Client: A histidine stands out from a helix in the middle of this site, with a valine and lysines nearby. The target is an Rrf2 family protein, and the binder is a 92-residue minibinder.

Target sequence: MQLNKFTDYALRILMYISRPRDVPYTIAEIAEDLHVSQNHLVKIVHFMAKQEWIITTRGKGGGLRLNPEALTLRLGDLVRILQGNQQIVECNEPPCVLRSQCGLKGILDHALEQFYQSLDQYTLKDVLTPRSSKSSKVAEHSPIQLLNI

Starting binder: GEEEELAGFLYVIDPDDGGFSAIPLTAEVPEEDLREAAQSNRNFFREENIQDSEFYRLFDGREPEEMSAKELRKIARYFDRWLERDFDEDDQ

How do they meet?

Consultant: All structures and outcomes here are computed, not measured. That histidine, target His46, touches binder Tyr11, Asp80, Leu83 and Glu84. The binder's second strand pairs with target Thr57, while binder Phe20, Phe44, Trp82 and Phe87 lay aromatic rings against the target. Each step alters the template, meaning the best binder so far.

Client: What comes of histidine in place of Ala22, lysine in place of Glu84 and threonine in place of Asp88?

Consultant: Predicted binding is reduced. Binder Ala22 has a backbone hydrogen bond to target Thr56, and Glu84 a salt bridge to target Lys50. The variant has no reliable pose, so repulsion between the lysines is only a plausible cause.

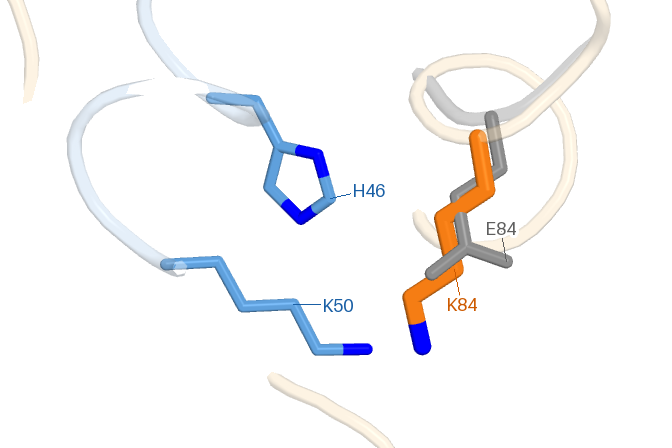
Lysine in place of Glu84 near target His46 and Lys50, with the old side chain gray, the new one orange and target residues blue. Here and below, any dashes link polar atoms that lie close in one sampled model; the text goes by what most predictions agree on, which may be fewer bonds.

Client: And proline in place of Asp88, with valine in place of the terminal Gln92?

Consultant: Predicted binding is essentially unchanged, so the template stays. Unlike the aspartate, the proline rests against target His40 and Lys43, with a backbone hydrogen bond to His40. Binder position 92 remains free of lasting contact. Extra contacts need not bring a gain.

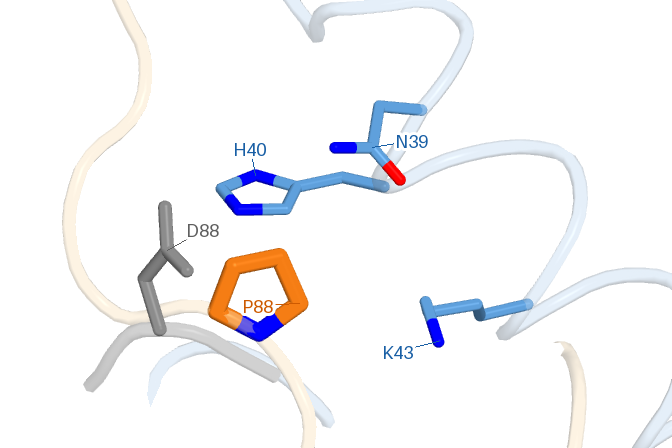
Proline in place of Asp88, beside target Asn39, His40 and Lys43.

Client: What about leucine in place of Trp82, in the third helix?

Consultant: That is predicted to impair binding. The tryptophan spans target Asn39, Val42 and Lys43, and without it the binder cannot be placed confidently. Leucine is probably too small to cover that surface.

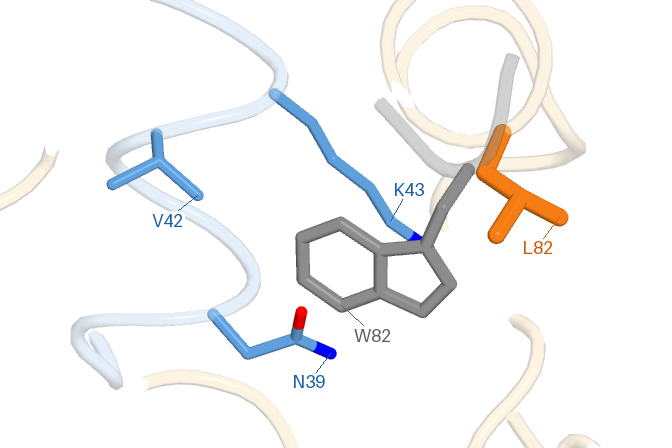
Leucine in place of Trp82, with target Asn39, Val42 and Lys43.

Client: Suppose we take asparagine in place of Phe44, glutamine in place of Glu84 and leucine in place of Phe87?

Consultant: The design ranks lower. In the template, Phe44 lies against target Gln38 and Val42, and Phe87 nestles among target Lys5, Phe6, Tyr9, His40 and Ile44. Both rings and a charge go together and the new pose is uncertain, so no single loss takes the blame.

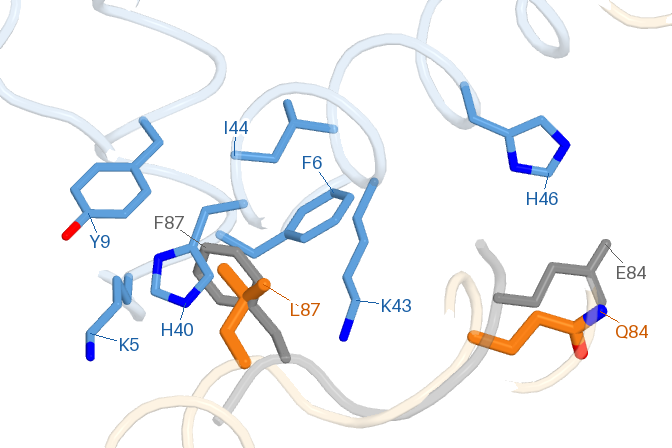
Leucine in place of Phe87 and glutamine in place of Glu84, with target Phe6, Tyr9 and His46.

Client: How about lysine in place of Ile13, isoleucine in place of Leu83 and leucine in place of Asp86?

Consultant: The modelled interaction gets much weaker. Binder Leu83 fits against target Val42, Lys43 and His46, whereas the other two only graze that helix. Isoleucine branches closer to the backbone and may spoil the fit, though no dependable pose confirms it.

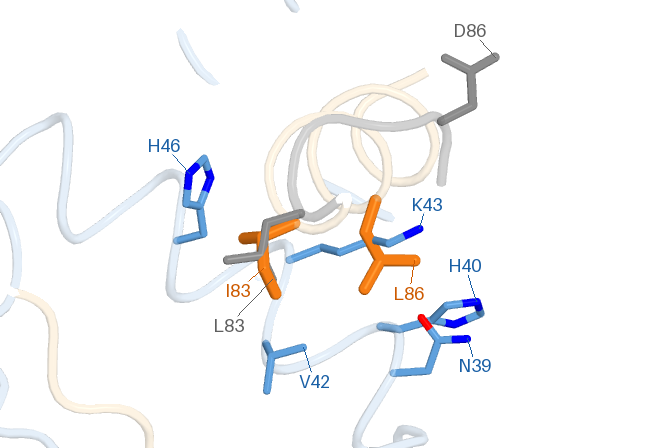
Isoleucine in place of Leu83 and leucine in place of Asp86, overlaid on the template's pose near target Val42, Lys43 and His46.

Client: What does leucine in place of Phe44 do alone?

Consultant: It is predicted to be tolerated, but is not carried forward. From the first helix, leucine still reaches target Val42, though not Gln38, and binder Val12 loses touch with target Arg58. Nonpolar contact with the valine may be enough here.

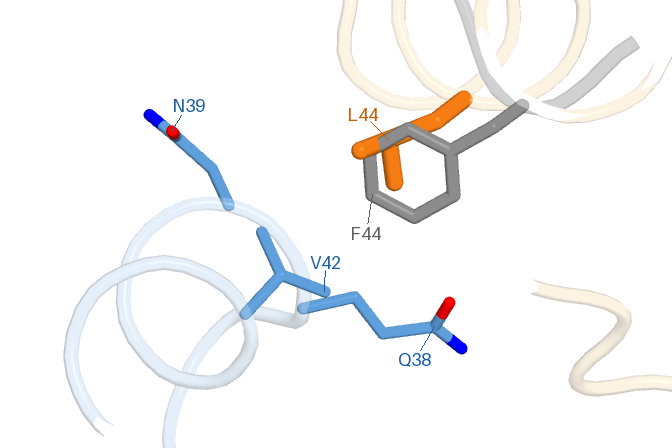
Leucine in place of Phe44, by target Gln38, Asn39 and Val42.

Client: And isoleucine in place of Glu36, tyrosine in place of Phe44 and leucine in place of Glu48, all in that helix?

Consultant: Predicted binding is greatly reduced. Isoleucine cannot keep binder Glu36's salt bridge to target Arg58, and tyrosine adds a hydroxyl to the ring beside target Val42. Binder Glu48 makes only glancing contact to begin with. The pose is unresolved, and the effects cannot be separated.

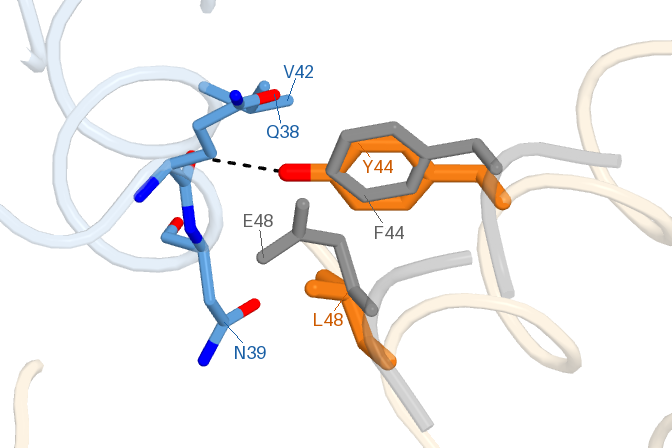
Tyrosine in place of Phe44 and leucine in place of Glu48, near target Gln38, Asn39 and Val42.

Client: What follows from serine in place of Gly18, leucine in place of Trp82 and serine in place of Glu84?

Consultant: This variant ranks far lower and finds no convincing pose. The leucine is already unfavorable alone. Losing the charge opposite target Lys50 may add to that, as may a side chain where the glycine skims target Thr26, Gly62 and Gly63.

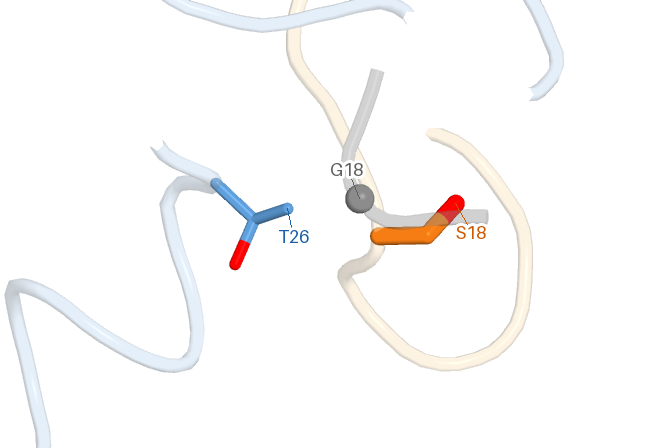
Serine in place of Gly18, next to target Thr26.

Client: Then lysine in place of Gly18, with arginine in place of Phe44?

Consultant: The pair is predicted to be damaging. Long, charged side chains replace a glycine close to target loops and a ring covering target Val42. Crowding or lost nonpolar contact could be responsible, but the new geometry is uncertain.

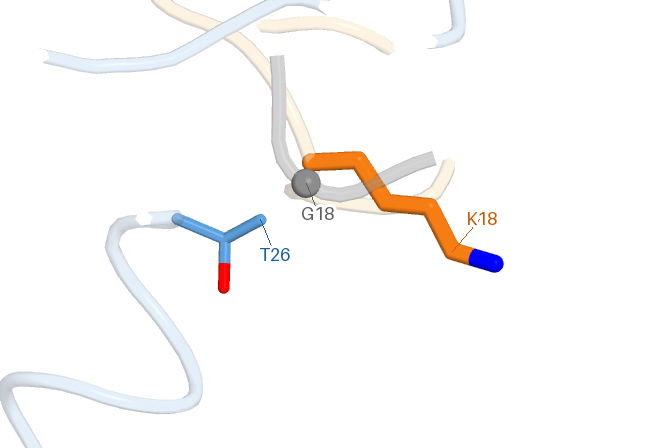
Lysine in place of Gly18, next to target Thr26.

Client: What of aspartate in place of Glu36, isoleucine in place of Phe44 and serine in place of Phe87?

Consultant: The modelled interaction gets far weaker, with no trustworthy pose. Serine presumably leaves the pocket by target Phe6 and Tyr9 unfilled. The shorter acid may also fall short of target Arg58, and isoleucine may fit target Val42 poorly.

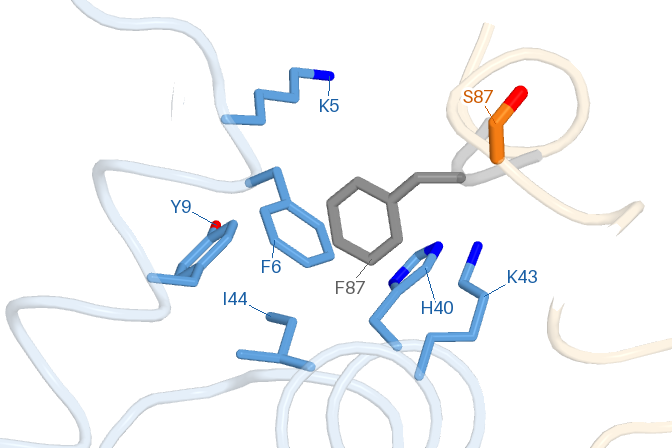
Serine in place of Phe87, among target Phe6, Tyr9, His40 and Ile44.

Client: In the strands, how do threonine in place of Leu10 and phenylalanine in place of Ser21 fare?

Consultant: They are predicted to improve binding, and both enter the template. Like the serine, the phenylalanine touches target Arg58, and its ring may offer the arginine a broader surface. Binder position 10 makes no lasting contact either way, but could act through the fold. The gain comes although binder Phe9 and Val12 lose their contacts, and Tyr11 its hydrogen bond to target His46.

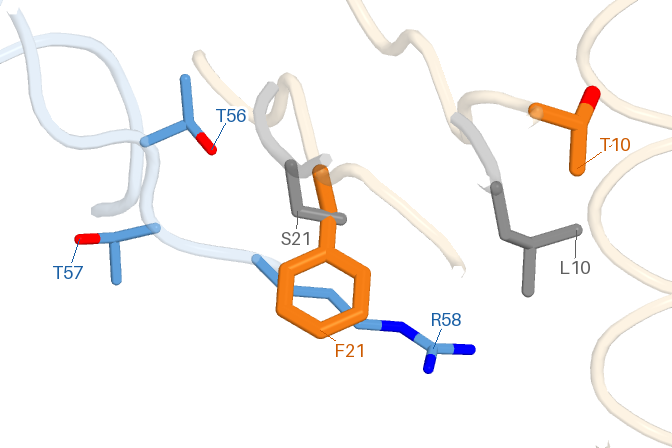
Phenylalanine in place of Ser21 and threonine in place of Leu10, with target Thr56, Thr57 and Arg58.

Client: And arginine in place of Tyr11, with glutamate in place of Phe87?

Consultant: That ranks lower than the new template. The arginine gives up the tyrosine's contact with target His46, and the glutamate only brushes target His40 and Lys43. A charge probably suits the largely nonpolar pocket poorly, though either loss could matter.

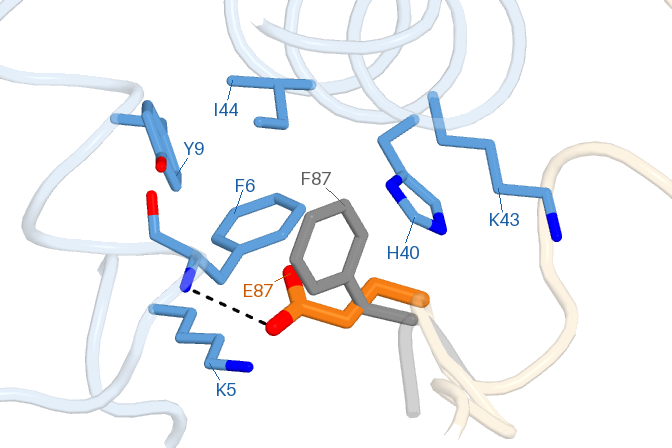
Glutamate in place of Phe87, with target Phe6, Tyr9, His40 and Lys43.

Client: What about glutamine in place of Trp82 and tyrosine in place of Asp90?

Consultant: Predicted binding is reduced. In this template both original residues engage target Lys43, the tryptophan through packing and a backbone hydrogen bond, the aspartate through a salt bridge. No clear pose emerges, but the result fits a need for the large ring.

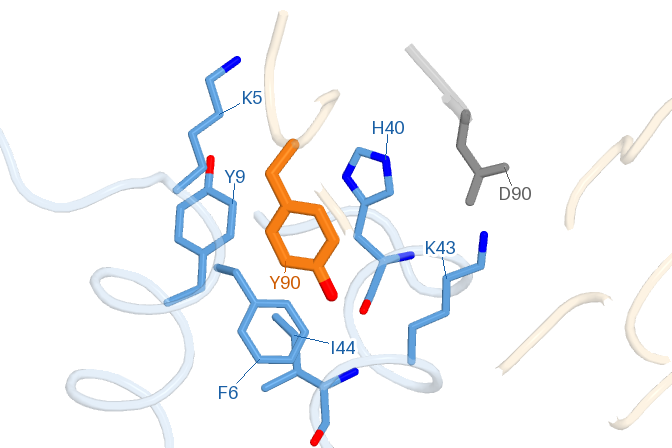
Tyrosine in place of Asp90, overlaid on the template's pose near target His40 and Lys43.

Client: How does tyrosine in place of Phe44 do by itself?

Consultant: It is predicted to impair binding. The tyrosine keeps contact with target Val42 and hydrogen-bonds to target Asn39, but binder Trp82 loses its packing on both. I infer that accommodating the hydroxyl disturbs a more valuable neighbor.

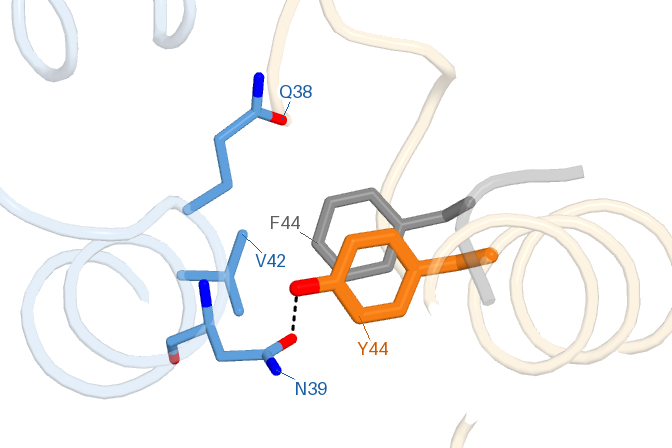
Tyrosine in place of Phe44, by target Gln38, Asn39 and Val42.

Client: And tryptophan in place of Tyr11, with tyrosine in place of Glu48?

Consultant: The modelled interaction gets weaker. Yet the tryptophan adds a hydrogen bond to target His46 and reaches target Ala49, while the tyrosine adds a hydrogen bond to target Gln38. The contacts do not explain this result.

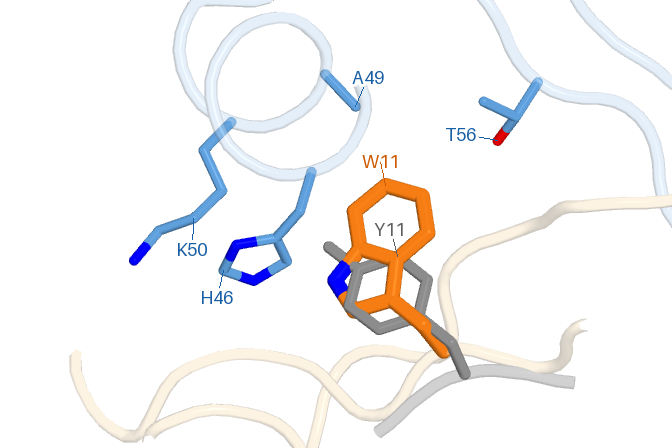
Tryptophan in place of Tyr11, with target His46, Ala49, Lys50 and Thr56.

Client: What happens with tyrosine in place of Glu84 and serine in place of Phe87?

Consultant: This step is predicted to be severely damaging. It removes both the acid paired with target Lys50 and the ring beside target Phe6 and Tyr9, leaving no settled pose. Both losses may contribute.

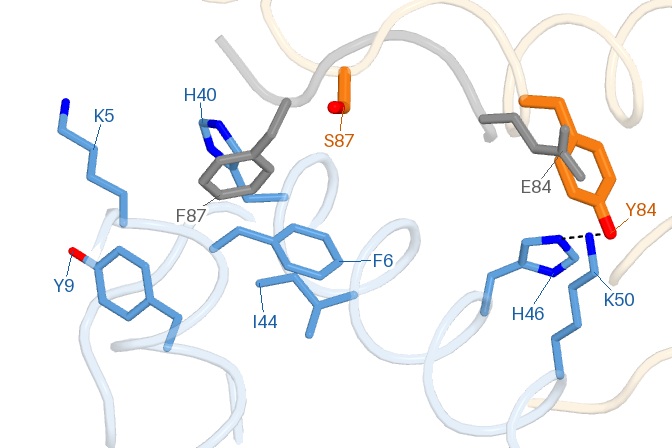
Serine in place of Phe87 and tyrosine in place of Glu84, with target Phe6, Tyr9, His46 and Lys50.

Client: And glutamate in place of Asp80, in the third helix?

Consultant: Predicted binding is improved, and this becomes the template. The aspartate hydrogen-bonds to target His46, whereas the longer glutamate lies against it, and binder Tyr11 and Glu84 now hydrogen-bond to the histidine. Binder Ala22 also regains its backbone bond to target Thr56, while Glu48 leaves target Gln38. The extra length may let the neighbors settle better around the histidine.

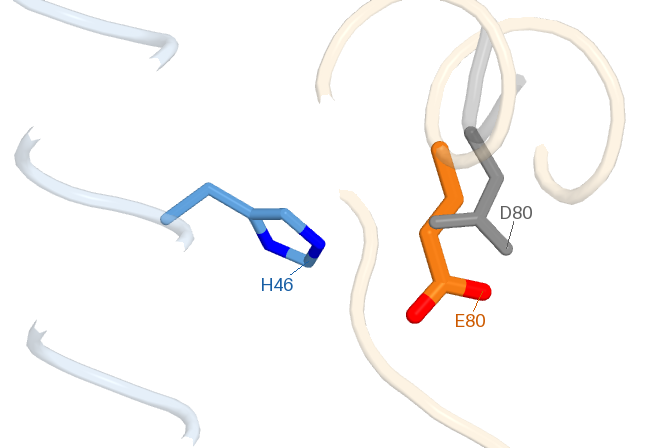
Glutamate in place of Asp80, beside target His46.

Client: What about lysine in place of Glu47, proline in place of Ser53 and glutamate in place of Asp88?

Consultant: The design ranks higher, and all three are kept. None of these helical positions holds a steady contact with the target before or after, so the contacts offer no explanation. An effect on the fold or overall charge is possible.

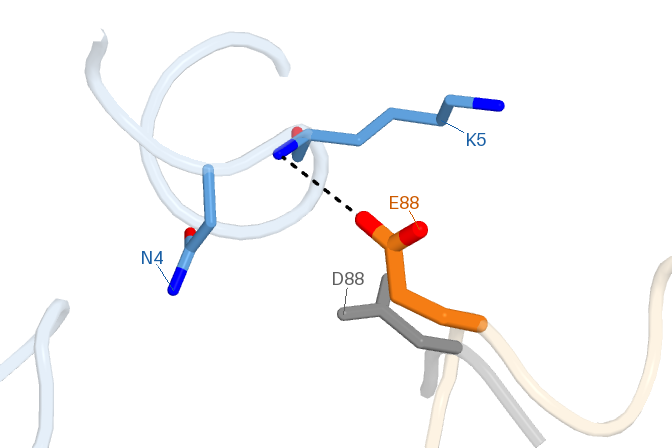
Glutamate in place of Asp88, with target Asn4 and Lys5.

Client: Which design is best overall?

Consultant: That one, which ranks far higher than the start. It carries the new residues Thr10, Phe21, Lys47, Pro53, Glu80 and Glu88.

Final binder: GEEEELAGFTYVIDPDDGGFFAIPLTAEVPEEDLREAAQSNRNFFRKENIQDPEFYRLFDGREPEEMSAKELRKIARYFERWLERDFEEDDQ

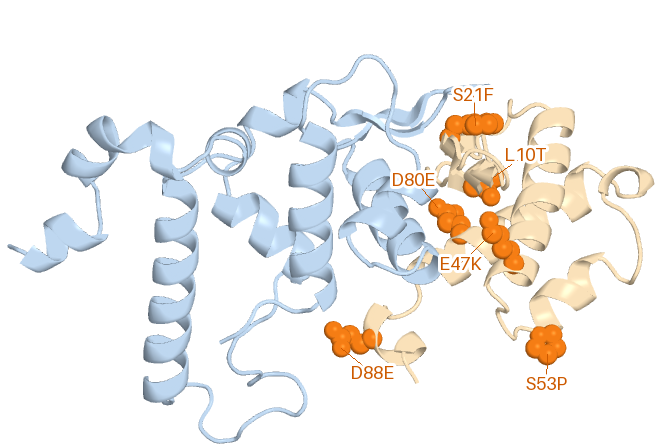
The final complex, with the target pale blue, the binder pale orange and side chains that differ from the start as orange spheres.

Client: So what does this target want from a binder?

Consultant: The predictions favor surrounding target His46 with binder Tyr11, Leu83, Glu80 and Glu84, the last also pairing with target Lys50. Along the binder's second strand, they favor backbone hydrogen bonds from Gly18 and Ala22, with Phe20 against target Ile27 and Val45. Target Arg58 takes the ring of binder Phe21 and the acids Asp33 and Glu36. Elsewhere they favor binder Trp82 across target Asn39, Val42 and Lys43, phenylalanine or leucine at binder position 44, and Phe87 in the pocket by target Phe6 and Tyr9.

They disfavor leucine at binder position 82 and tyrosine at 44, each tested alone. Replacing binder Gly18, Glu36, Glu84 or Phe87 also looks risky, as does replacing Tyr11 or Leu83, though that evidence comes only from combined substitutions. Added hydrogen bonds alone are no guarantee of stronger predicted binding.